# Side-chain edits to a minibinder against a Cercospora BTB domain-containing protein

The site on this target, a BTB domain-containing protein from Cercospora, poses a problem of mixed chemistry. Its helices display aliphatic and aromatic side chains among charged and polar ones, so a binder has to cover nonpolar surface while leaving neighboring charges with water or a partner. All structures and effects on binding described here are computed, and none has been tested experimentally.

Target sequence: MDDFLRSLEGPTVLVKVGTGDGGRDFTVSRALLCQNSEWFRSALEGDRFKEGQTGVISLPEDSTRAFSSFHFYLLRRRMLFPVEKLEDGTVDAFADQLETCIETWTFANKYSMHTLKDTAMIAFCWHLQHATGNVIGLPAACLALCFSHTGEGSPLRQLAADYIVTRMKGKKSDAGELVGDLAPLQGFIQALNEAHQFHHDAEEGTSNHVRISDSLT

Starting binder sequence: MSEYLFFLLDFILFSDDEEITEKAKKKLASSGFLRRIFVLGDFDGEDSEEKIKEIEKELFREVFK

Computed backbone of the complex, before any changes:
């Protein structure tokens, strides 16, 4: 605790995230950045780079939500979820939290921040679990983010597709619209096919003692 | 979904014990347990509850030594 408080007393770095109207500036402890990311430490240590000399870092291609979540994580070692349920009155806030999880994972992966990446993945799964059986499904736009800055075999793509297969098997009325809305995305159809296979294999592994809800319309 | 699985995820996400929760996060995220938990958490019936309990025991052993 004393080492943490001491880190807050030192110099700060101005981090400019995004561009234009969506851009935002963050004032962050230099010590916290350097202690939690080799990428930031390399950019800031010594006089080799302009960022170390000026105390300014520009991240024009990164998400402001992701950086805000990362900054909170530096201070609290967790992610913030003020909304616990996906409901008519909370759908926008719940979707924002889920999108923040996805973008935080992408940010952490880009900058090799392993603990934050694992935290964001678990938080993403937490949101999927809360939404799986719910009457209100997740918006297609939220799931679309799983395909934006990811490659084939990404865990974000896998879990997004698993969620959709789960909605389909549960005969949820939104499943067809999710598939239709996401079908144009590169990698989506492949991820969906792989998720169907994974669910089939999981059902086989639990054969004899598991009722499998494998309904077809 | 098992209430125990929700409790475990909540504990990992919101616990103040950083050393234990970092170990738990690494094991949970690195093992494919998330996909297994998610897929099996949707199955109805007594057998799915037994399988979820086995996953929880497996994860508990991995996380808490």
């Amino acid at each position: 605790m004393d080492d943490f408080l001491r880190s807050l007393e030192g110099p700060t770095v101005l981090v400019k995230v995004g561009t234009g109207d969506g851009g935002r500036d963050f004032t962050v402890s230099r010590a916290l950045l350097c202690q939690n990311s080799e990428w930031f430490r390399s950019a800031l240590e010594g006089d080799r780079f302009k960022e170390g000399q000026t105390g300014v870092i520009s991240l024009p291609e990164d998400s402001t939500r992701a950086f805000s979540s990362f900054h909170f994580y530096l201070l609290r070692r967790r992610m913030l979820f003020p909304v616990e349920k996906l409901e008519d009155g909370t759908v926008d806030a719940f979707a924002d939290q889920l999108e923040t999880c996805i973008e935080t994972w992408t940010f952490a992966n880009k900058y090799s921040m392993h603990t934050l990446k694992d935290t964001a993945m678990i938080a993403f799964c937490w949101h999927l679990q809360h939404a799986t059986g719910n009457v209100i499904g997740l918006p297609a736009a939220c799931l679309a983010l799983c395909f934006s800055h990811t490659g084939e075999g990404s865990p974000l793509r896998q879990l997004a597709a698993d969620y959709i297969v789960t909605r389909m098997k549960g005969k949820k009325s939104d499943a067809g619209e999710l598939v239709g809305d996401l079908a144009p995305l590169q990698g989506f159809i492949q991820a969906l096919n792989e998720a169907h296979q994974f669910h089939h294999d999981a059902e086989e592994g639990t054969s004899n003692h598991v009722r499998i809800s494998d309904s077809l319309t | 979904m098992s209430e125990y699985l929700f409790f475990l995820l909540d504990f990992i996400l919101f616990s103040d014990d950083e050393e234990i929760t970092e170990k738990a996060k690494k094991k949970l995220a690195s093992s494919g347990f998330l996909r297994r938990i998610f897929v099996l958490g949707d199955f109805d019936g007594e057998d799915s509850e037994e399988k979820i309990k086995e996953i929880e025991k497996e994860l508990f052993r991995e996380v808490f030594k």

In the starting model of the 65-residue binder, helices 1 and 2 lie along the target helix bearing Ile122 and Trp126, while helix 3 extends across target Leu159, Asp162 and Phe198. Each design edits the template, meaning the best binder so far, and is compared with it. Edited residues always belong to the binder.

## 1. Position 36

With lysine in place of Arg36, predicted affinity stands about level with that of the template. Either side chain only grazes target Phe198 from helix 3, so exchanging one positive residue for another probably disturbs little. Binder Glu22 gains a hydrogen bond to target Thr115, but the edit is not kept.

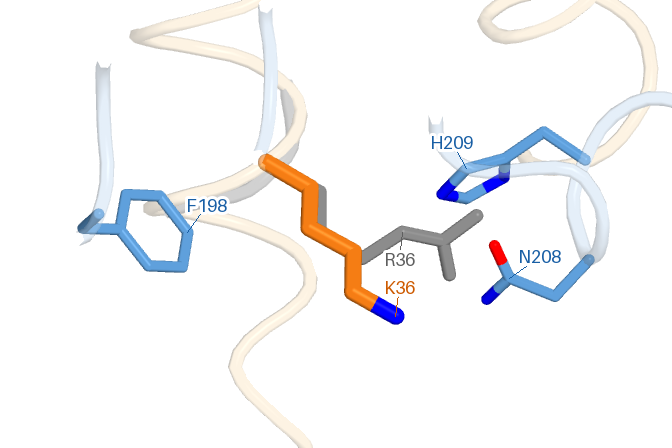
Lysine (orange) in place of Arg36 (gray), with target Phe198, Asn208 and His209 (blue). Only one of the repeated predictions is pictured each time, with dashes for its possible hydrogen bonds; the discussion ignores those that don't recur across predictions.

## 2. Positions 13 and 29

Glutamine in place of both Leu13 and Ala29 lowers predicted affinity. In the template, Leu13 rests against target Ile122, Ala123 and Trp126, and Ala29 against target Asp118. The variant cannot be placed reliably on the target. A polar amide plausibly suits the nonpolar surroundings of Leu13 poorly, although either edit could be responsible.

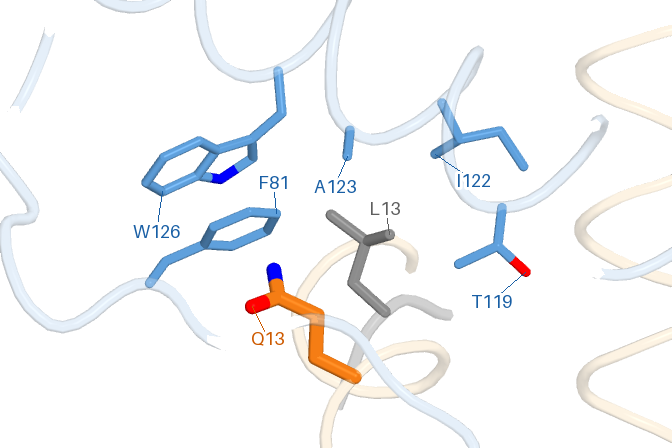
Glutamine in place of Leu13, overlaid on the template's pose, with target Ile122, Ala123 and Trp126.

## 3. Positions 28 and 51

The computed effect of aspartate in place of Leu28 and methionine in place of Lys51 is strongly detrimental. Leu28 in helix 2 originally meets target Ile122, and Lys51 in helix 4 meets target Thr206. The new contacts are uncertain. A carboxylate beside isoleucine is a likely cost, but this design does not separate the edits.

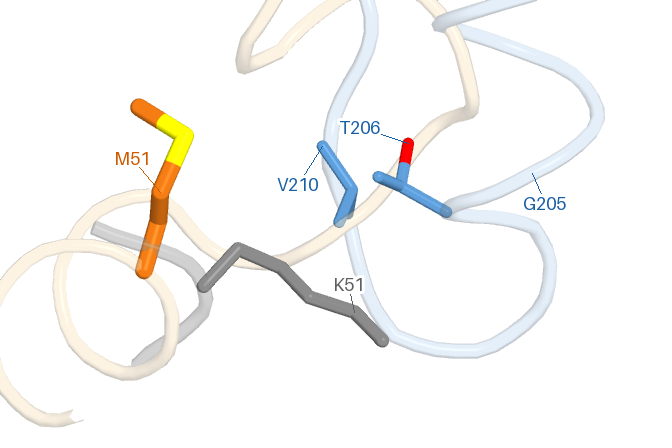
Methionine in place of Lys51, overlaid on the template's pose, with target Gly205, Thr206 and Val210.

## 4. Positions 1 and 38

With lysine in place of both Met1 and Phe38, the binder's predicted hold on the target is much weaker. Met1 touches target Gln129 in the template, whereas Phe38 nestles among target Leu128, Gln129, Leu159, Asp162 and Tyr163. No dependable arrangement emerges for the variant. Trading such a well-surrounded ring for a charge seems the likelier cause.

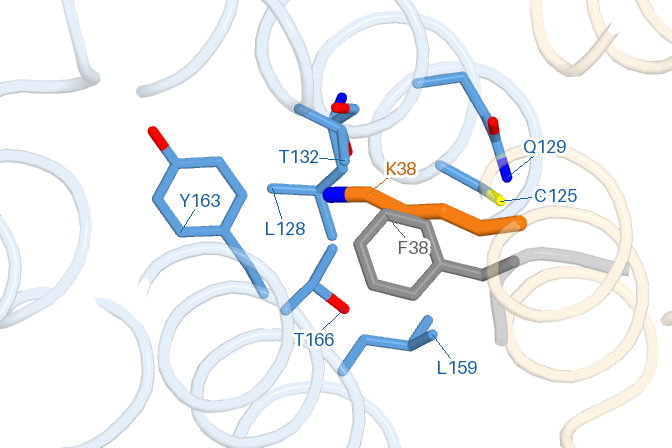
Lysine in place of Phe38, overlaid on the template's pose, with target Leu128, Leu159 and Tyr163.

## 5. Positions 34 and 35

With alanine in place of Leu34 and tyrosine in place of Arg35, predicted affinity stands far below that of the template. Leu34 covers target Met121, Ile122 and Cys125, while Arg35 contacts target Gln158 and Phe198 and forms a salt bridge with Asp162. Alanine offers less nonpolar surface and tyrosine lacks the positive charge. Either loss could matter, and the variant's binding geometry is unresolved.

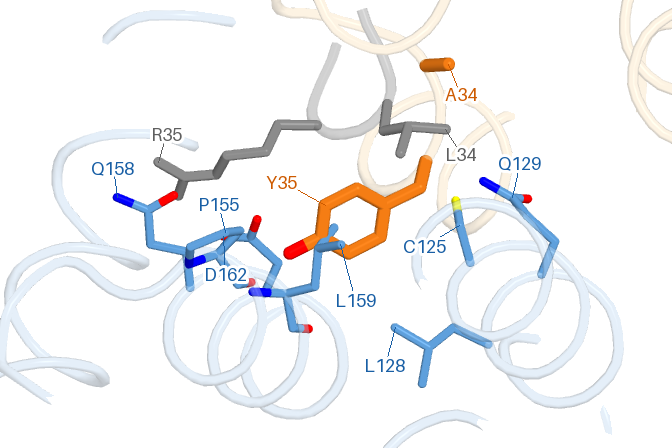
Alanine in place of Leu34 and tyrosine in place of Arg35, overlaid on the template's pose, with target Cys125, Gln158 and Asp162.

## 6. Positions 6 and 38

Glycine in place of Phe6, together with threonine in place of Phe38, reduces expected affinity. Phe6 lies against target Gln129 and His130 in the template, and the variant's placement is doubtful. Threonine is probably too small to fill the space between target Leu128 and Tyr163, and glycine may loosen helix 1. Neither contribution is isolated.

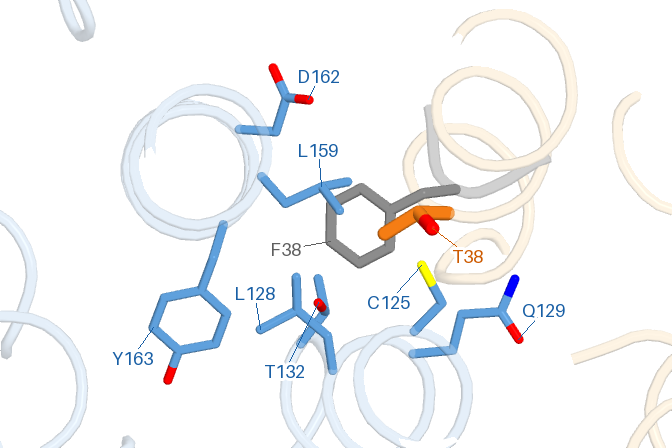
Threonine in place of Phe38, with target Leu128, Leu159 and Tyr163.

## 7. Position 10

The modeled effect of asparagine in place of Asp10 is roughly neutral. Both side chains hydrogen-bond to target Trp126, suggesting that this contact needs an acceptor more than a charge. Binder Phe14 loses contact with target Phe81, and the edit is not retained.

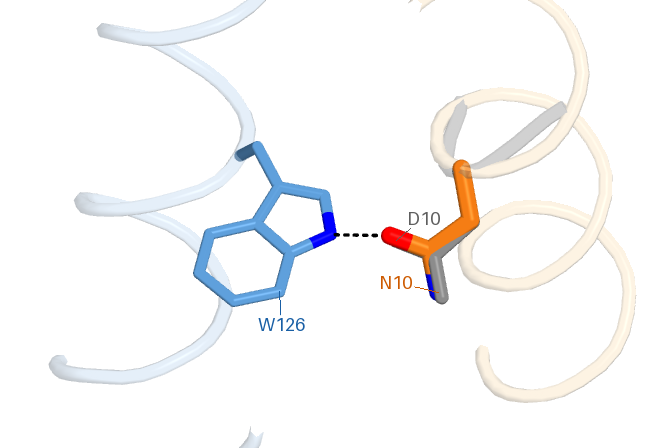
Asparagine in place of Asp10, with target Trp126.

## 8. Position 28

With lysine in place of Leu28, the binder's modeled hold is far weaker. The leucine that met target Ile122 is gone, and the model finds no convincing fit. This single edit, considered with the aspartate of design 3, suggests that charge here disrupts the interface or the binder's own packing. The starting sequence remains the template.

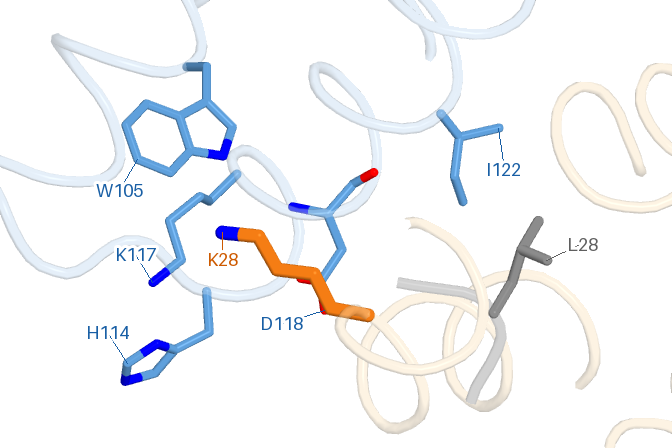
Lysine in place of Leu28, overlaid on the template's pose, with target Lys117, Asp118 and Ile122.

## 9. Position 6

With glutamine in place of Phe6, predicted affinity stands above that of the template. The ring lay against target Gln129 and His130, whereas the amide only brushes target Trp126 and His130. Elsewhere, binder Glu18 gains a hydrogen bond to target Tyr73. A polar residue may suit these partly polar neighbors, though its light contacts do not explain the gain. This design becomes the template.

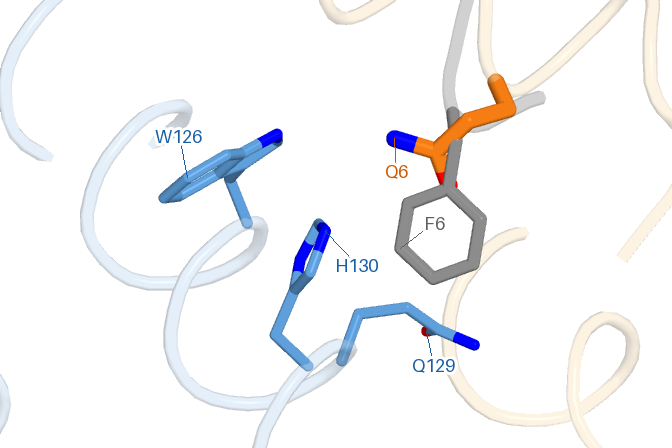
Glutamine in place of Phe6, with target Trp126, Gln129 and His130.

## 10. Positions 33 and 42

Asparagine in place of Phe33, together with serine in place of Asp42, raises predicted affinity greatly. Position 33 has no persistent target contact before or after, and position 42 meets target Thr166 in both models.

The contacts change elsewhere. Binder Met1 reaches target Thr132, Leu5 meets target Gln129, and Gln6 hydrogen-bonds to target His130, while Glu18 loses its bond to target Tyr73. The helix 3 edits may alter how the binder settles, but neither can be credited alone. Both are carried into the new template.

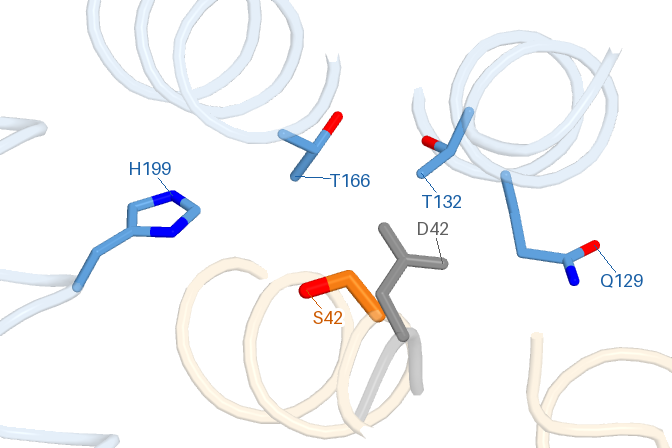
Serine in place of Asp42, with target Gln129, Thr132, Thr166 and His199.

## 11. Positions 14 and 51

The predicted effect of valine in place of Phe14 and glutamine in place of Lys51 is detrimental. Position 14 exchanges an aromatic partner, target Phe81, for target Val83. Lys51, which in this template hydrogen-bonds to the backbone of target Gly205, gives way to an amide that merely skims Gly205 and Thr206. Among other losses, binder Gln6 no longer bonds to target His130. Either edit may contribute, and both are dropped.

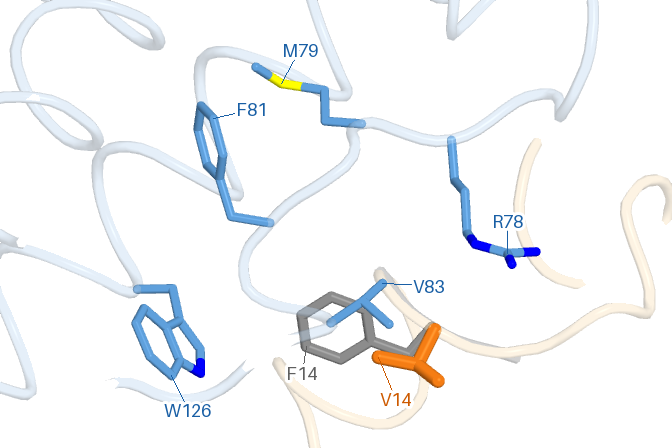
Valine in place of Phe14, with target Phe81, Val83 and Trp126.

## 12. Positions 5 and 14

With tyrosine in place of Leu5 and tryptophan in place of Phe14, the binder's expected hold is much weaker. Tyr5 still meets target Gln129, and Trp14 reaches target Arg78 and Trp126 as well as Phe81, while binder Gln6 loses its packing against target His130. These contacts do not account for so large a decline, although the bulkier rings might displace helix 1.

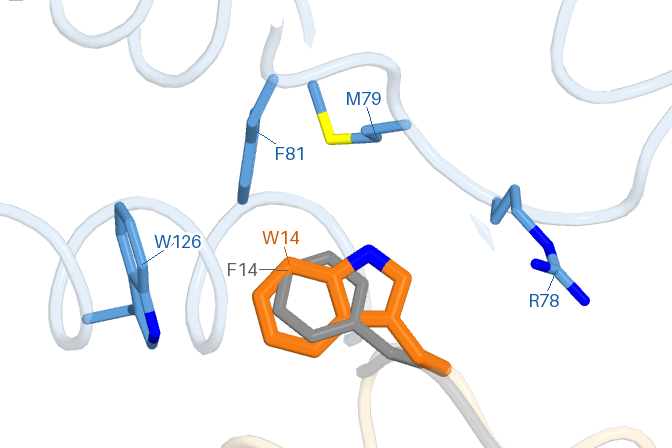
Tryptophan in place of Phe14, with target Arg78, Phe81 and Trp126.

## 13. Position 25

With methionine in place of Lys25, computed affinity falls below that of the template. Lysine both lies against target Ile122 and hydrogen-bonds to Thr119, whereas methionine touches target Asp118 and Thr119 without that bond. Binder Gln6 also loses its bond to target His130, and Glu18 its salt bridge to target Arg77. New contacts from binder Leu9 and Glu22 apparently fail to compensate.

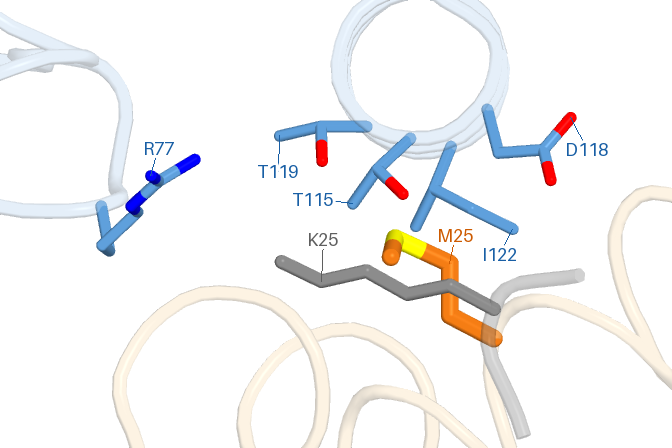
Methionine in place of Lys25, with target Asp118, Thr119 and Ile122.

## 14. Positions 16 and 43

Asparagine in place of Asp16, together with threonine in place of Phe43, lowers modeled affinity sharply. Both positions lie in loops, where Asp16 grazes target Arg78 and Phe43 rests on target Ala202 and Glu203. Neither replacement maintains a target contact, and binder Met1, Leu9 and Arg35 each lose some packing. Removing the ring is a plausible cause, but the aspartate's charge may also matter.

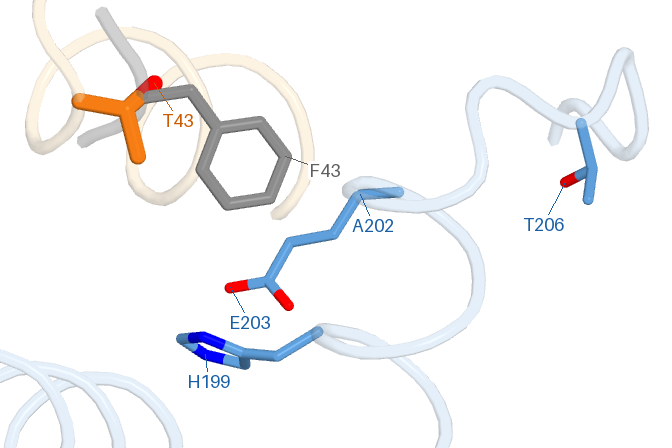
Threonine in place of Phe43, with target His199, Ala202 and Glu203.

## 15. Position 32

The computed effect of asparagine in place of Gly32 is about neutral. The loop glycine has no lasting target contact, while asparagine reaches target Phe198. Binder Arg35 meanwhile loses packing against target Asp162, which may offset the addition. The template is unchanged.

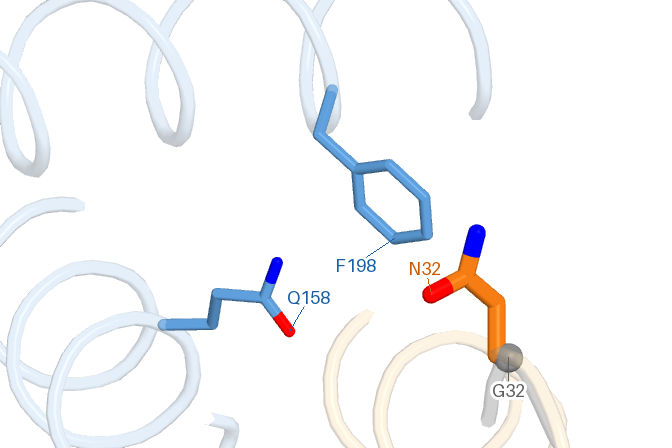
Asparagine in place of Gly32, with target Gln158 and Phe198.

## The resulting binder and the target's preferences

Design 10 is the best overall, with predicted binding far stronger than at the start. It carries glutamine in place of Phe6, asparagine in place of Phe33 and serine in place of Asp42.

Final binder sequence: MSEYLQFLLDFILFSDDEEITEKAKKKLASSGNLRRIFVLGSFDGEDSEEKIKEIEKELFREVFK

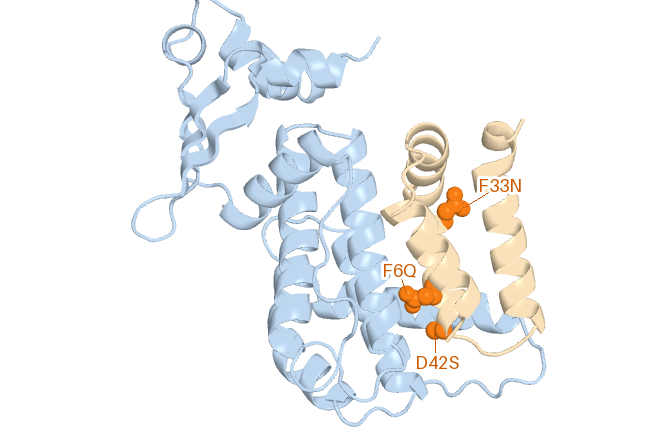
The final complex, with the target in pale blue, the binder in pale orange and the side chains that differ from the start as orange spheres.

The predictions favor a nonpolar center, with binder Leu13, Leu28 and Leu34 around target Ile122, and binder Phe38 between target Leu128, Leu159 and Tyr163. Phenylalanines at binder positions 14 and 43 flank this center. Of these residues, only Leu28 is tested alone, so the case for the others rests on paired edits and modeled contacts.

Around the center, the models favor polar partners: Lys25 for target Thr119, an acceptor at position 10 for target Trp126, Gln6 for target His130, and probably Arg35 for target Asp162. Binder Asn33 and Ser42 are favored as a pair, while positions 32 and 36 tolerate the edits tried.

The predictions argue against placing charged or polar groups in the nonpolar center, shrinking its side chains, or removing the amine at position 25. Nor do they reward bulk for its own sake, since larger rings at positions 5 and 14 together add local contacts yet greatly weaken predicted binding.